# Antibody variants against the YjcQ protein

The target is the YjcQ protein from Bacillota, possibly a single domain of it: MAKDDYDVVVFRILVYLYAIFKGKQIFDQHIFLKVISKVEEDYLYRVLEMMQSEGLIEGLQFRKAWGGVVILINDLDDISITSDGIHYLLENSRMKKLKDFLSGQTGAIASLIQLVFTVV

The starting design is an antibody Fv: VH: QVQLVQSGAEVKKPGSSVKVSCKASGYTFTDYSISWVRQAPGQGLEYLGYIFPKLGQGNYNDKFKGRVTITADKSTSTAYMELSSLRSEDTAVYYCARGSPRRDIMPFDVWGQGTMVTVSS VL: DVVMTQSPLSLPVTLGQPASISCRSSQSRFKRLLSLNLYWFQQRPGQSPRRLIYKGSNRDSGVPDRFSGSGSGTDFTLKISRVEAEDVGVYYCMQKFESPYTFGQGTKLEIK

Co-folded model of the target and the binder:
């Protein structure tokens, strides 16, 4: 499974934003970028734009530049997960498979999954 | 009036520890981050790390590799920075600074007066 | 660590004349995002630092409009259109993009 695979990047973004929604963390751009791993800037913006157009996230503003390049024009910390994003993260079969696969690894993503999905 | 008041100057020996306090007033302490920055004599500014008191969330500059501990006491509205295994190059003025009120851990809008820490044998 | 390189390190200026301070980042991965995470601070003699510019070009409350920040990619500039005596001090750029957040070396502005 490639680290920059669309569904992998989507999962990583949604898990982080859900932790913020649950009040477990505050948004920290450095942590956000570590969570999504090595993702190229233009690809990140296309992923975020698509996630927002699909209603999974909200709060970002984009502009198309020359050659169709997607440019973020507001602050990344304006980003929020939506109810549709939460339901997608929790109920989508591919997100569930990614949760299981990535929870068995080490690093920021595994710790984040434990933080968000730990049963009390 | 938003204010950060730091503890007084310290003179320490190499190998010891120092704990600098930063008492906040004039705002809801748990809604803002507190960052620590130091400045060696005649030198520039160096970031140490931050704490978000409500959650205990923080991040440290890896340069200090477990020598720095940043904490907060919500009951006294006070943040602390402890630096252990002190060396002469740790001689500096240590500042606390407040971050944004939102989910942002930034951006140093109010600063404490600074605490001089001198490490000498 | 992201290195922020300021130029010049010493800047003597005649009162009423413009001043320009450059800041260059070693970070190239997220160039457009970096410009939204660039800050400028002023430290007057004997004082704590004061934020001047946030998110690249936004003046902080109470900062005179003779101060302006600009730049893109890895290159950023702080300009003072007409230097006044109160502007004496050391100016630092800082990146908030990647931890540890790092400052430039500082530019000491002096009146000649």
């Amino acid at each position: 499974m490639a680290k920059d695979d669309y569904d992998v990047v989507v999962f990583r973004i949604l898990v982080y934003l859900y932790a913020i929604f649950k009040g477990k963390q505050i948004f920290d751009q450095h942590i956000f970028l570590k969570v999504i791993s090595k993702v190229e800037e233009d690809y990140l913006y296309r992923v975020l734009e698509m996630m927002q157009s699909e209603g999974l996230i909200e709060g970002l503003q984009f502009r198309k530049a020359w050659g169709g390049v997607v440019i973020l024009i507001n602050d990344l910390d304006d980003i929020s997960i939506t109810s549709d994003g939460i339901h997608y993260l929790l109920e989508n079969s591919r997100m569930k498979k990614l949760k299981d696969f990535l929870s068995g690894q080490t690093g920021a993503i595994a710790s984040l999954i434990q933080l968000v999905f730990t049963v009390v | 009036q938003v204010q950060l008041v730091q503890s007084g100057a310290e003179v320490k020996k190499p190998g010891s520890s120092v704990k600098v306090s930063c008492k906040a007033s004039g705002y809801t302490f748990t809604d803002y981050s507190i960052s620590w920055v130091r400045q060696a004599p005649g030198q520039g500014l160096e970031y140490l790390g931050y704490i978000f008191p409500k959650l205990g969330q923080g991040n440290y500059n890896d340069k200090f590799k477990g020598r720095v501990t940043i904490t907060a006491d919500k009951s006294t509205s006070t943040a602390y920075m402890e630096l252990s295994s002190l060396r002469s190059e740790d001689t500096a003025v240590y500042y606390c600074a407040r971050g944004s009120p939102r989910r942002d851990i930034m951006p140093f809008d109010v600063w404490g007066q600074g605490t001089m820490v001198t490490v000498s044998s | 660590d992201v290195v922020m390189t300021q130029s010049p390190l010493s800047l003597p200026v005649t009162l009423g004349q413009p001043a320009s301070i450059s800041c260059r980042s070693s970070q190239s991965r997220f160039k457009r995002l970096l410009s939204l995470n660039l800050y400028w601070f002023q430290q007057r003699p004997g004082q704590s630092p004061r934020r001047l510019i946030y998110k690249g070009s936004n003046r902080d409350s109470g900062v005179p409009d003779r101060f302006s920040g600009s730049g893109s990619g890895t290159d950023f500039t702080l300009k003072i259109s007409r230097v006044e005596a109160e502007d004496v001090g050391v100016y630092y750029c800082m990146q908030k993009f990647e931890s540890p957040y790092t400052f430039g070396q500082g530019t000491k502005l002096e009146i000649k």

The site spans the target loop from G23 to D28, the helix that follows it, a second helix bearing E41, D42 and Y45, and the stretch from V70 to D78, which ends in a cluster of aspartates. Binder residues carry the label VH or VL, and unlabelled residues are the target's. Numbering runs sequentially along each chain.

Every structure and outcome here comes from prediction, and nothing has been measured. Each trial edits the working design, the best variant so far.

## Trial 1

What follows from Y to R at VH position 50 and R to Y at VH position 103? VH Y50 hydrogen-bonds to D28, and VH R103 to the backbones of F27, D77 and I79.

The variant scores far below the working design and has no reliable placement on the target. Either edit may remove a useful polar anchor.

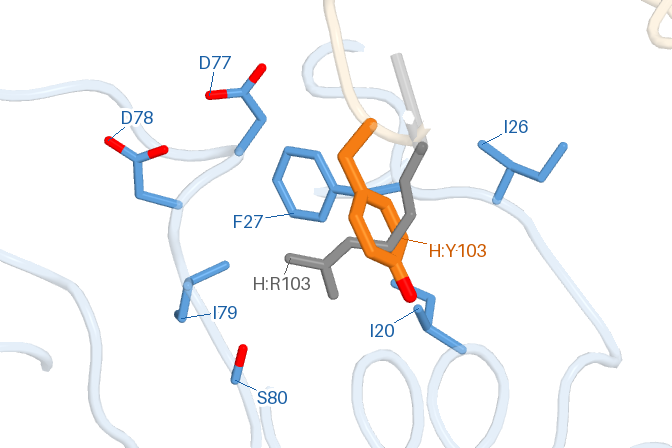
R to Y at VH position 103 near F27, D77 and I79, with the old side chain gray, the new one orange and target residues blue. Each close-up shows one of several predicted models, with close polar atoms joined by dashes; only those that persist from model to model count as bonds in the text.

## Trial 2

How does the design fare with L to R at VH position 55 and S to D at VL position 99? The leucine rests against Q25, while the serine touches H30 and bonds to it through its own backbone.

The modelled interface deteriorates sharply, and the new contacts are uncertain. An added carboxylate may suit this acidic site poorly, but the arginine could equally be responsible.

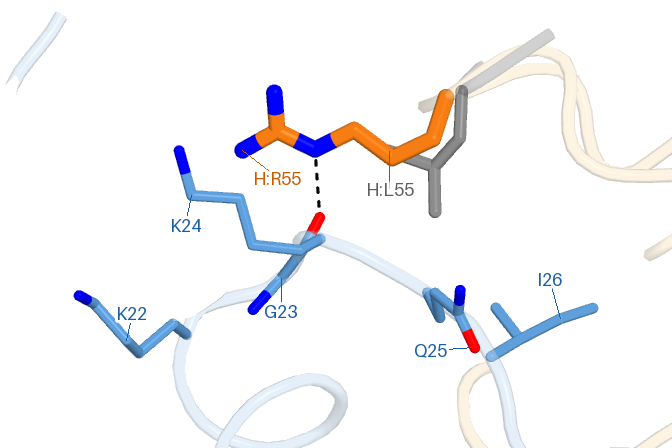
L to R at VH position 55, near K24, Q25 and I26.

## Trial 3

What about L to K at VL position 33 with K to Q at VL position 96? VL L33 lies against Q29 and L76, its backbone bonded to E41. VL K96 only grazes Q29.

The result is about level, so neither edit is kept. VL K33 meets Y45, bonds to the N74 backbone and forms a salt bridge with D75, while the backbone of VL Q96 bonds to H30. VL K31 and VL R32 lose their backbone bonds to E41, which may offset these gains.

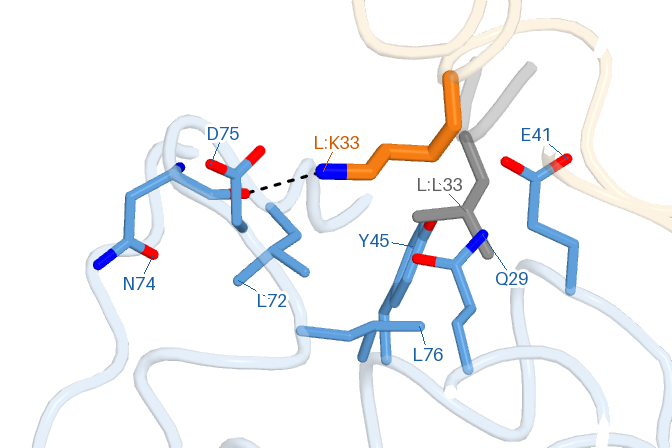
L to K at VL position 33, among Q29, Y45, N74, D75 and L76.

## Trial 4

What happens when L to R at VH position 55 comes with N to T at VL position 37? The leucine contacts Q25, and the asparagine hydrogen-bonds to Q29.

This pair scores below the working design, with no dependable model of the complex. Threonine may be too short to reach Q29. VH R55 has now appeared in two losing variants, though never alone.

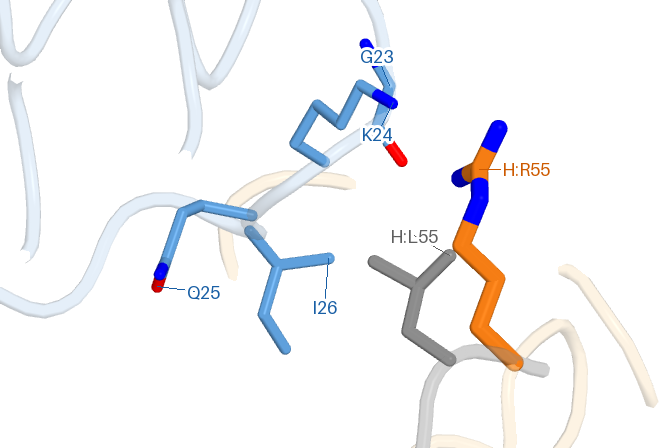
L to R at VH position 55, beside the target loop from G23 to I26.

## Trial 5

What does Q to F at VH position 57 do by itself? The glutamine lies along Q25 and hydrogen-bonds to the backbone of I26.

The modelled interface deteriorates, and the antibody's placement becomes uncertain. A phenyl ring cannot make the amide's hydrogen bond, a likely reason for the loss, although its bulk may also matter.

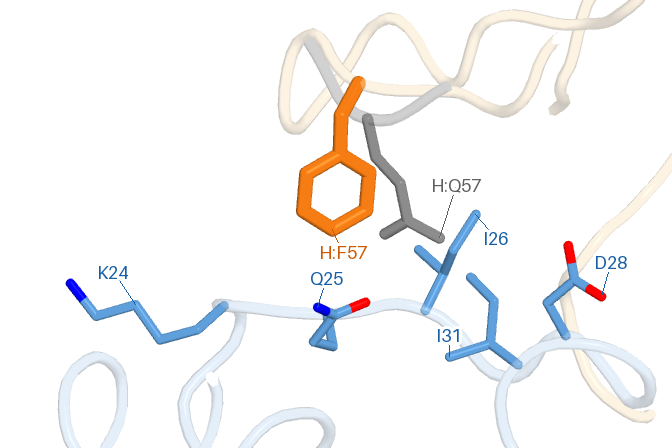
Q to F at VH position 57, near Q25 and I26.

## Trial 6

How do I to S at VH position 105 and F to L at VL position 97 compare? The isoleucine sits against D28, and the phenylalanine against target L33.

The modelled interface improves, and both edits enter the working design. VH S105 hydrogen-bonds to D77 through side chain and backbone, while VL L97 only brushes Q29, H30 and target L33. VL R32 trades I71 for V69 and the V70 backbone. A hydroxyl plausibly suits the acidic surroundings better than a hydrocarbon, but neither edit is tested alone.

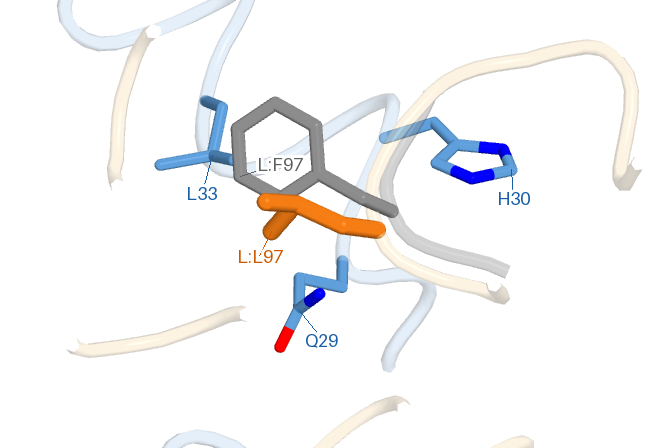
F to L at VL position 97, facing target Q29, H30 and L33.

## Trial 7

What comes of S to N at VH position 105 and S to G at VL position 99? VH S105 bonds to D77, and VL S99 meets H30 with both packing and a backbone bond.

Little changes, and the working design stays. VH N105 rests against D77 without the hydrogen bonds, and VL G99 keeps the backbone bond, which needs no side chain. Neither serine seems essential.

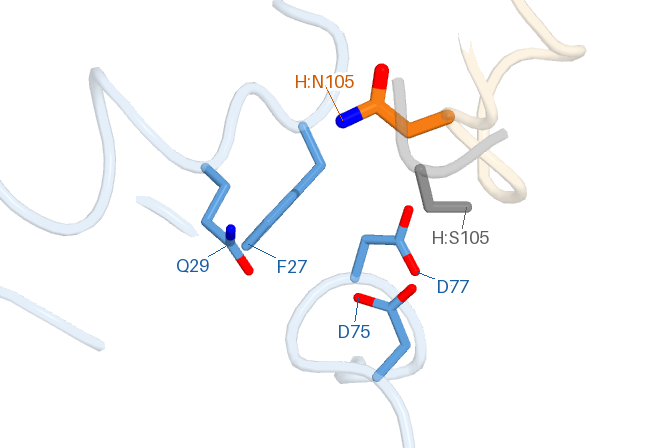
S to N at VH position 105, near D75 and D77.

## Trial 8

What is the effect of R to K at VL position 32 and Y to F at VL position 101? The arginine pairs with E41 and D42, touches Y45 and V69, and bonds to the V70 backbone. The tyrosine contacts H30.

The variant scores about the same and is set aside. VL K32 retains contact with E41 and Y45 and the D42 salt bridge, perhaps the main job of this position. VL F101 makes no lasting contact.

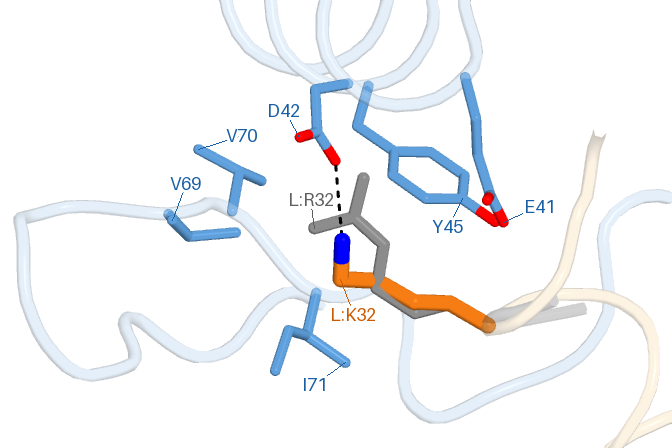
R to K at VL position 32, with E41, D42, Y45 and V70.

## Trial 9

Where do F to T at VH position 52 and L to R at VL position 36 lead? The old residues lie against I26 and L72, respectively.

The modelled interface holds steady, and neither edit is carried forward. VH T52 still touches I26, joined by VH L55 and VH P101, which may compensate for the missing ring. VL R36 reaches N74 and pairs with D75, but the added salt bridge comes with no net gain.

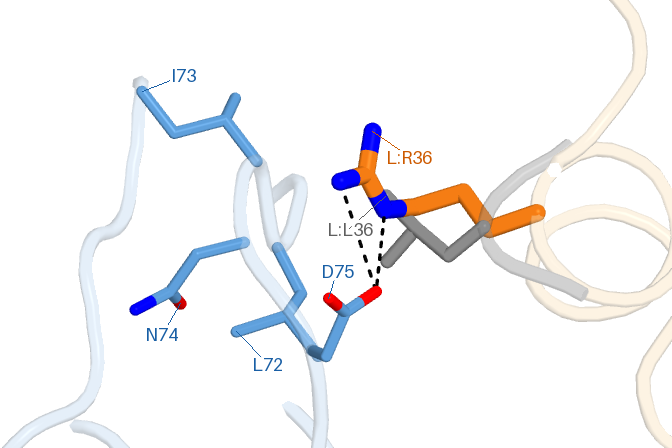
L to R at VL position 36, along L72 to D75.

## Trial 10

What if Q to E at VH position 57 accompanies L to K at VL position 33? The glutamine contacts Q25 and the I26 backbone, and the leucine now lies against Y45 and L76.

The variant falls far below the working design, and its contacts cannot be read reliably. VL K33 is tolerated in trial 3, albeit in another background, so suspicion leans toward the glutamate. It lacks the amide's hydrogen-bond donor and may be repelled by D28.

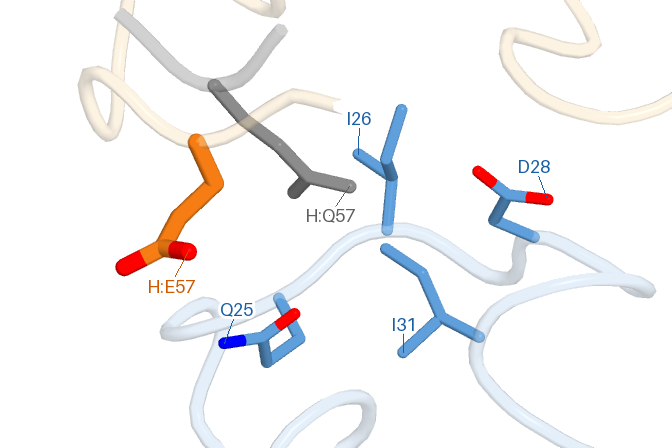
Q to E at VH position 57, near Q25, I26 and D28.

## Trial 11

How does the design respond to G to T at VH position 58 and D to I at VH position 104? The glycine has no regular partner on the target, and the aspartate only skims F27 and D77.

It scores above the working design, and both edits are kept. VH I104 fits against I26 and D28 and forms a backbone-to-backbone bond with F27, while VH N59 gains a bond to D28. VH T58 makes no lasting contact. Exchanging a negative charge near target aspartates for hydrophobic packing is the likely benefit, though an indirect effect of the threonine remains possible.

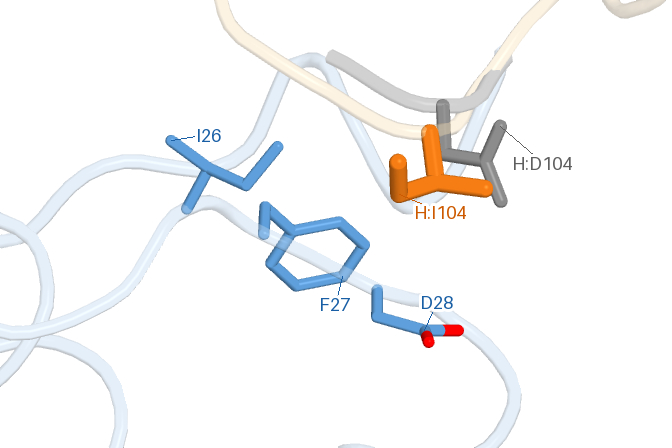
D to I at VH position 104, beside I26, F27 and D28.

## Trial 12

What results from I to F at VH position 104 and K to N at VL position 96? The isoleucine engages I26, F27 and D28, and the lysine's backbone now bonds to H30.

The modelled interface deteriorates. VH F104 keeps F27 and D28 but loses I26, and VL N96 has only faint contact with Q29 and H30. The ring may fit this loop less well than a branched side chain, but the two effects cannot be separated.

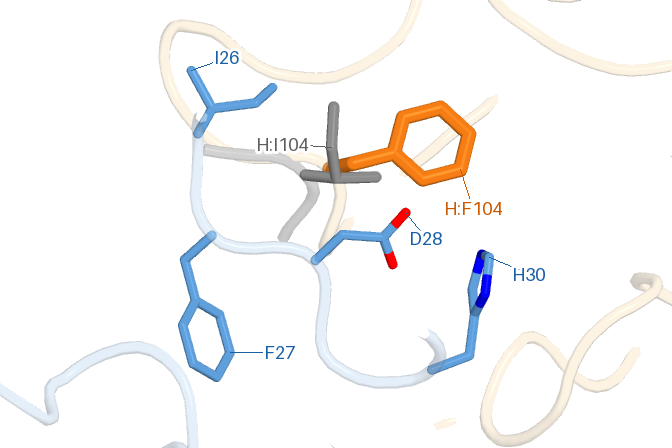
I to F at VH position 104, near I26, F27, D28 and H30.

## Trial 13

What do F to G at VH position 52 and N to E at VH position 59 bring? The phenylalanine contacts I26, and the asparagine hydrogen-bonds to D28.

Together they score far below the working design. VH G52 loses touch with the target, VH E59 lies against H30 instead of bonding to D28, and the bond between VH I104 and F27 disappears. Unlike threonine, glycine offers I26 no side chain, and D28 probably repels the glutamate.

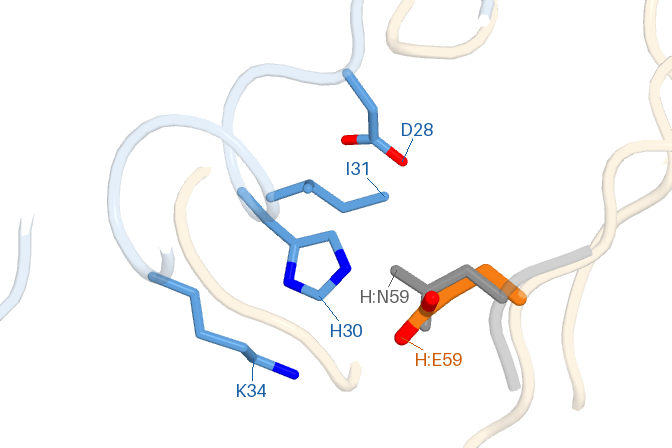
N to E at VH position 59, near D28, H30 and I31.

## Trial 14

Does L to F at VL position 36 make a difference? The leucine now only skirts the stretch from L72 to D75.

The outcome is essentially unchanged, so the leucine stays. VL F36 settles against I73 and N74, and VL K31 gains contact with E41, D42 and Y45. Meanwhile VH R103 loses its hydrogen bond to D77 and VH I104 its bond to F27, so gains and losses may cancel.

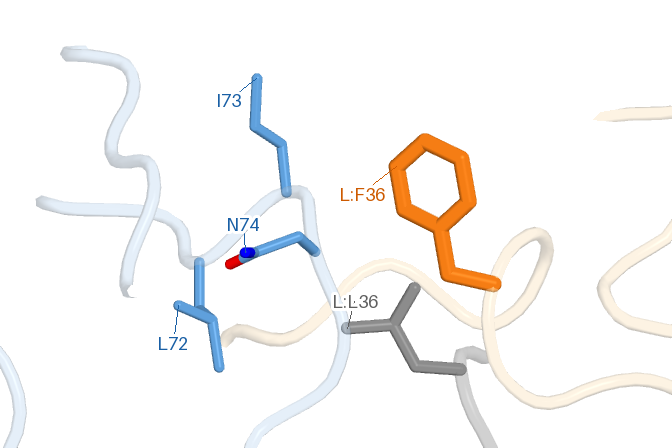
L to F at VL position 36, beside L72, I73 and N74.

## Trial 15

What happens with K to H at VL position 96 alone? The lysine bonds to H30 through its backbone.

The modelled interface improves, and the edit joins the working design. VH R103 gains a salt bridge with D75, VH L55 reaches I26, and VL L33 meets target L33, although some hydrogen bonds to D28 and D77 are lost. The histidine itself merely grazes Q29, so its own contacts do not explain the gain. It may help neighbouring loops settle.

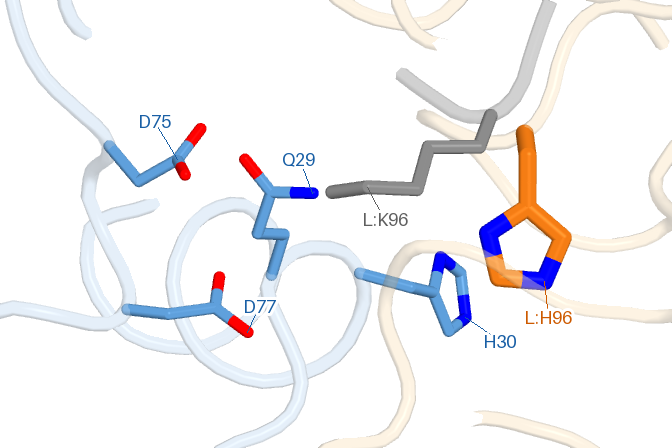
K to H at VL position 96, near Q29, H30, D75 and D77.

## Trial 16

How do Y to G at VH position 50 and R to Q at VL position 32 fare? The tyrosine lies against D28 and bonds to it, while the arginine contacts E41 and Y45 and pairs with D42.

The variant scores below the working design. VH G50 has no lasting contact, and VL Q32 keeps E41 and Y45 and adds V70 and I71 but cannot form the salt bridge. VH R103 also loses its bridges to D75 and D77. A poorer hold on the acidic residues is the likely cause.

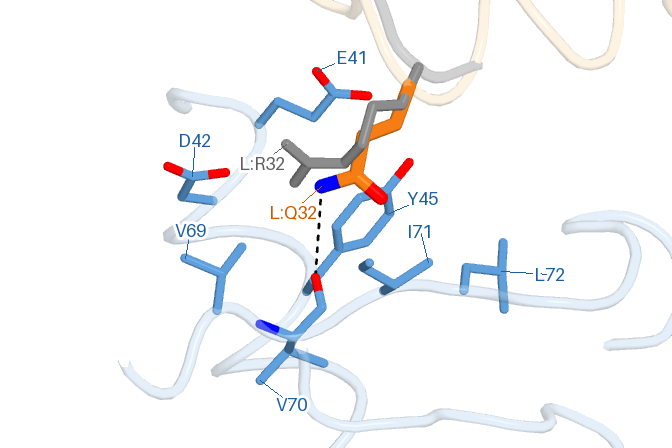
R to Q at VL position 32, among E41, D42, Y45, V70 and I71.

## Which design ranks highest?

The working design from trial 15 scores far above the start, and its interface is predicted with confidence. It carries VH T58, VH I104, VH S105, VL H96 and VL L97.

Its sequence is: VH: QVQLVQSGAEVKKPGSSVKVSCKASGYTFTDYSISWVRQAPGQGLEYLGYIFPKLGQTNYNDKFKGRVTITADKSTSTAYMELSSLRSEDTAVYYCARGSPRRISMPFDVWGQGTMVTVSS VL: DVVMTQSPLSLPVTLGQPASISCRSSQSRFKRLLSLNLYWFQQRPGQSPRRLIYKGSNRDSGVPDRFSGSGSGTDFTLKISRVEAEDVGVYYCMQHLESPYTFGQGTKLEIK

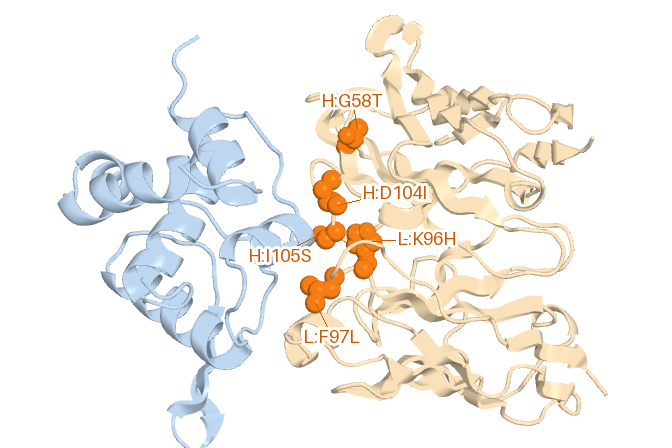
The final complex, with the target pale blue, the binder pale orange and side chains that differ from the start as orange spheres.

## What does this target want from a binder?

The predictions favor positive charges and hydrogen-bond donors facing the acidic residues. VH R103 pairs with D75, D77 and D78, VL K55 with D75, and VL R32 with D42, where lysine also appears to serve. VH Y50 bonds to D28, and a small polar residue, serine or asparagine, suits VH position 105 beside D77.

Around I26, they favor packing from VH F52, VH L55 and the branched VH I104, with the amide of VH Q57 bonding to the target backbone. On the helices, VL F30 and VL L33 supply hydrophobic contact with target L33, the backbone of their loop holds E41, and VL N37 bonds to Q29. Histidine is preferred to lysine at VL position 96, probably for indirect reasons.

The predictions disfavor phenylalanine at VH position 57. On the less certain evidence of paired edits, they also disfavor acidic residues at VH positions 57, 59 and 104 or VL position 99, glycine at VH positions 50 and 52, and arginine at VH positions 50 and 55. Positive charge appears to need the right placement, since variants with new salt bridges to D75 from VL position 33 or 36 score no higher.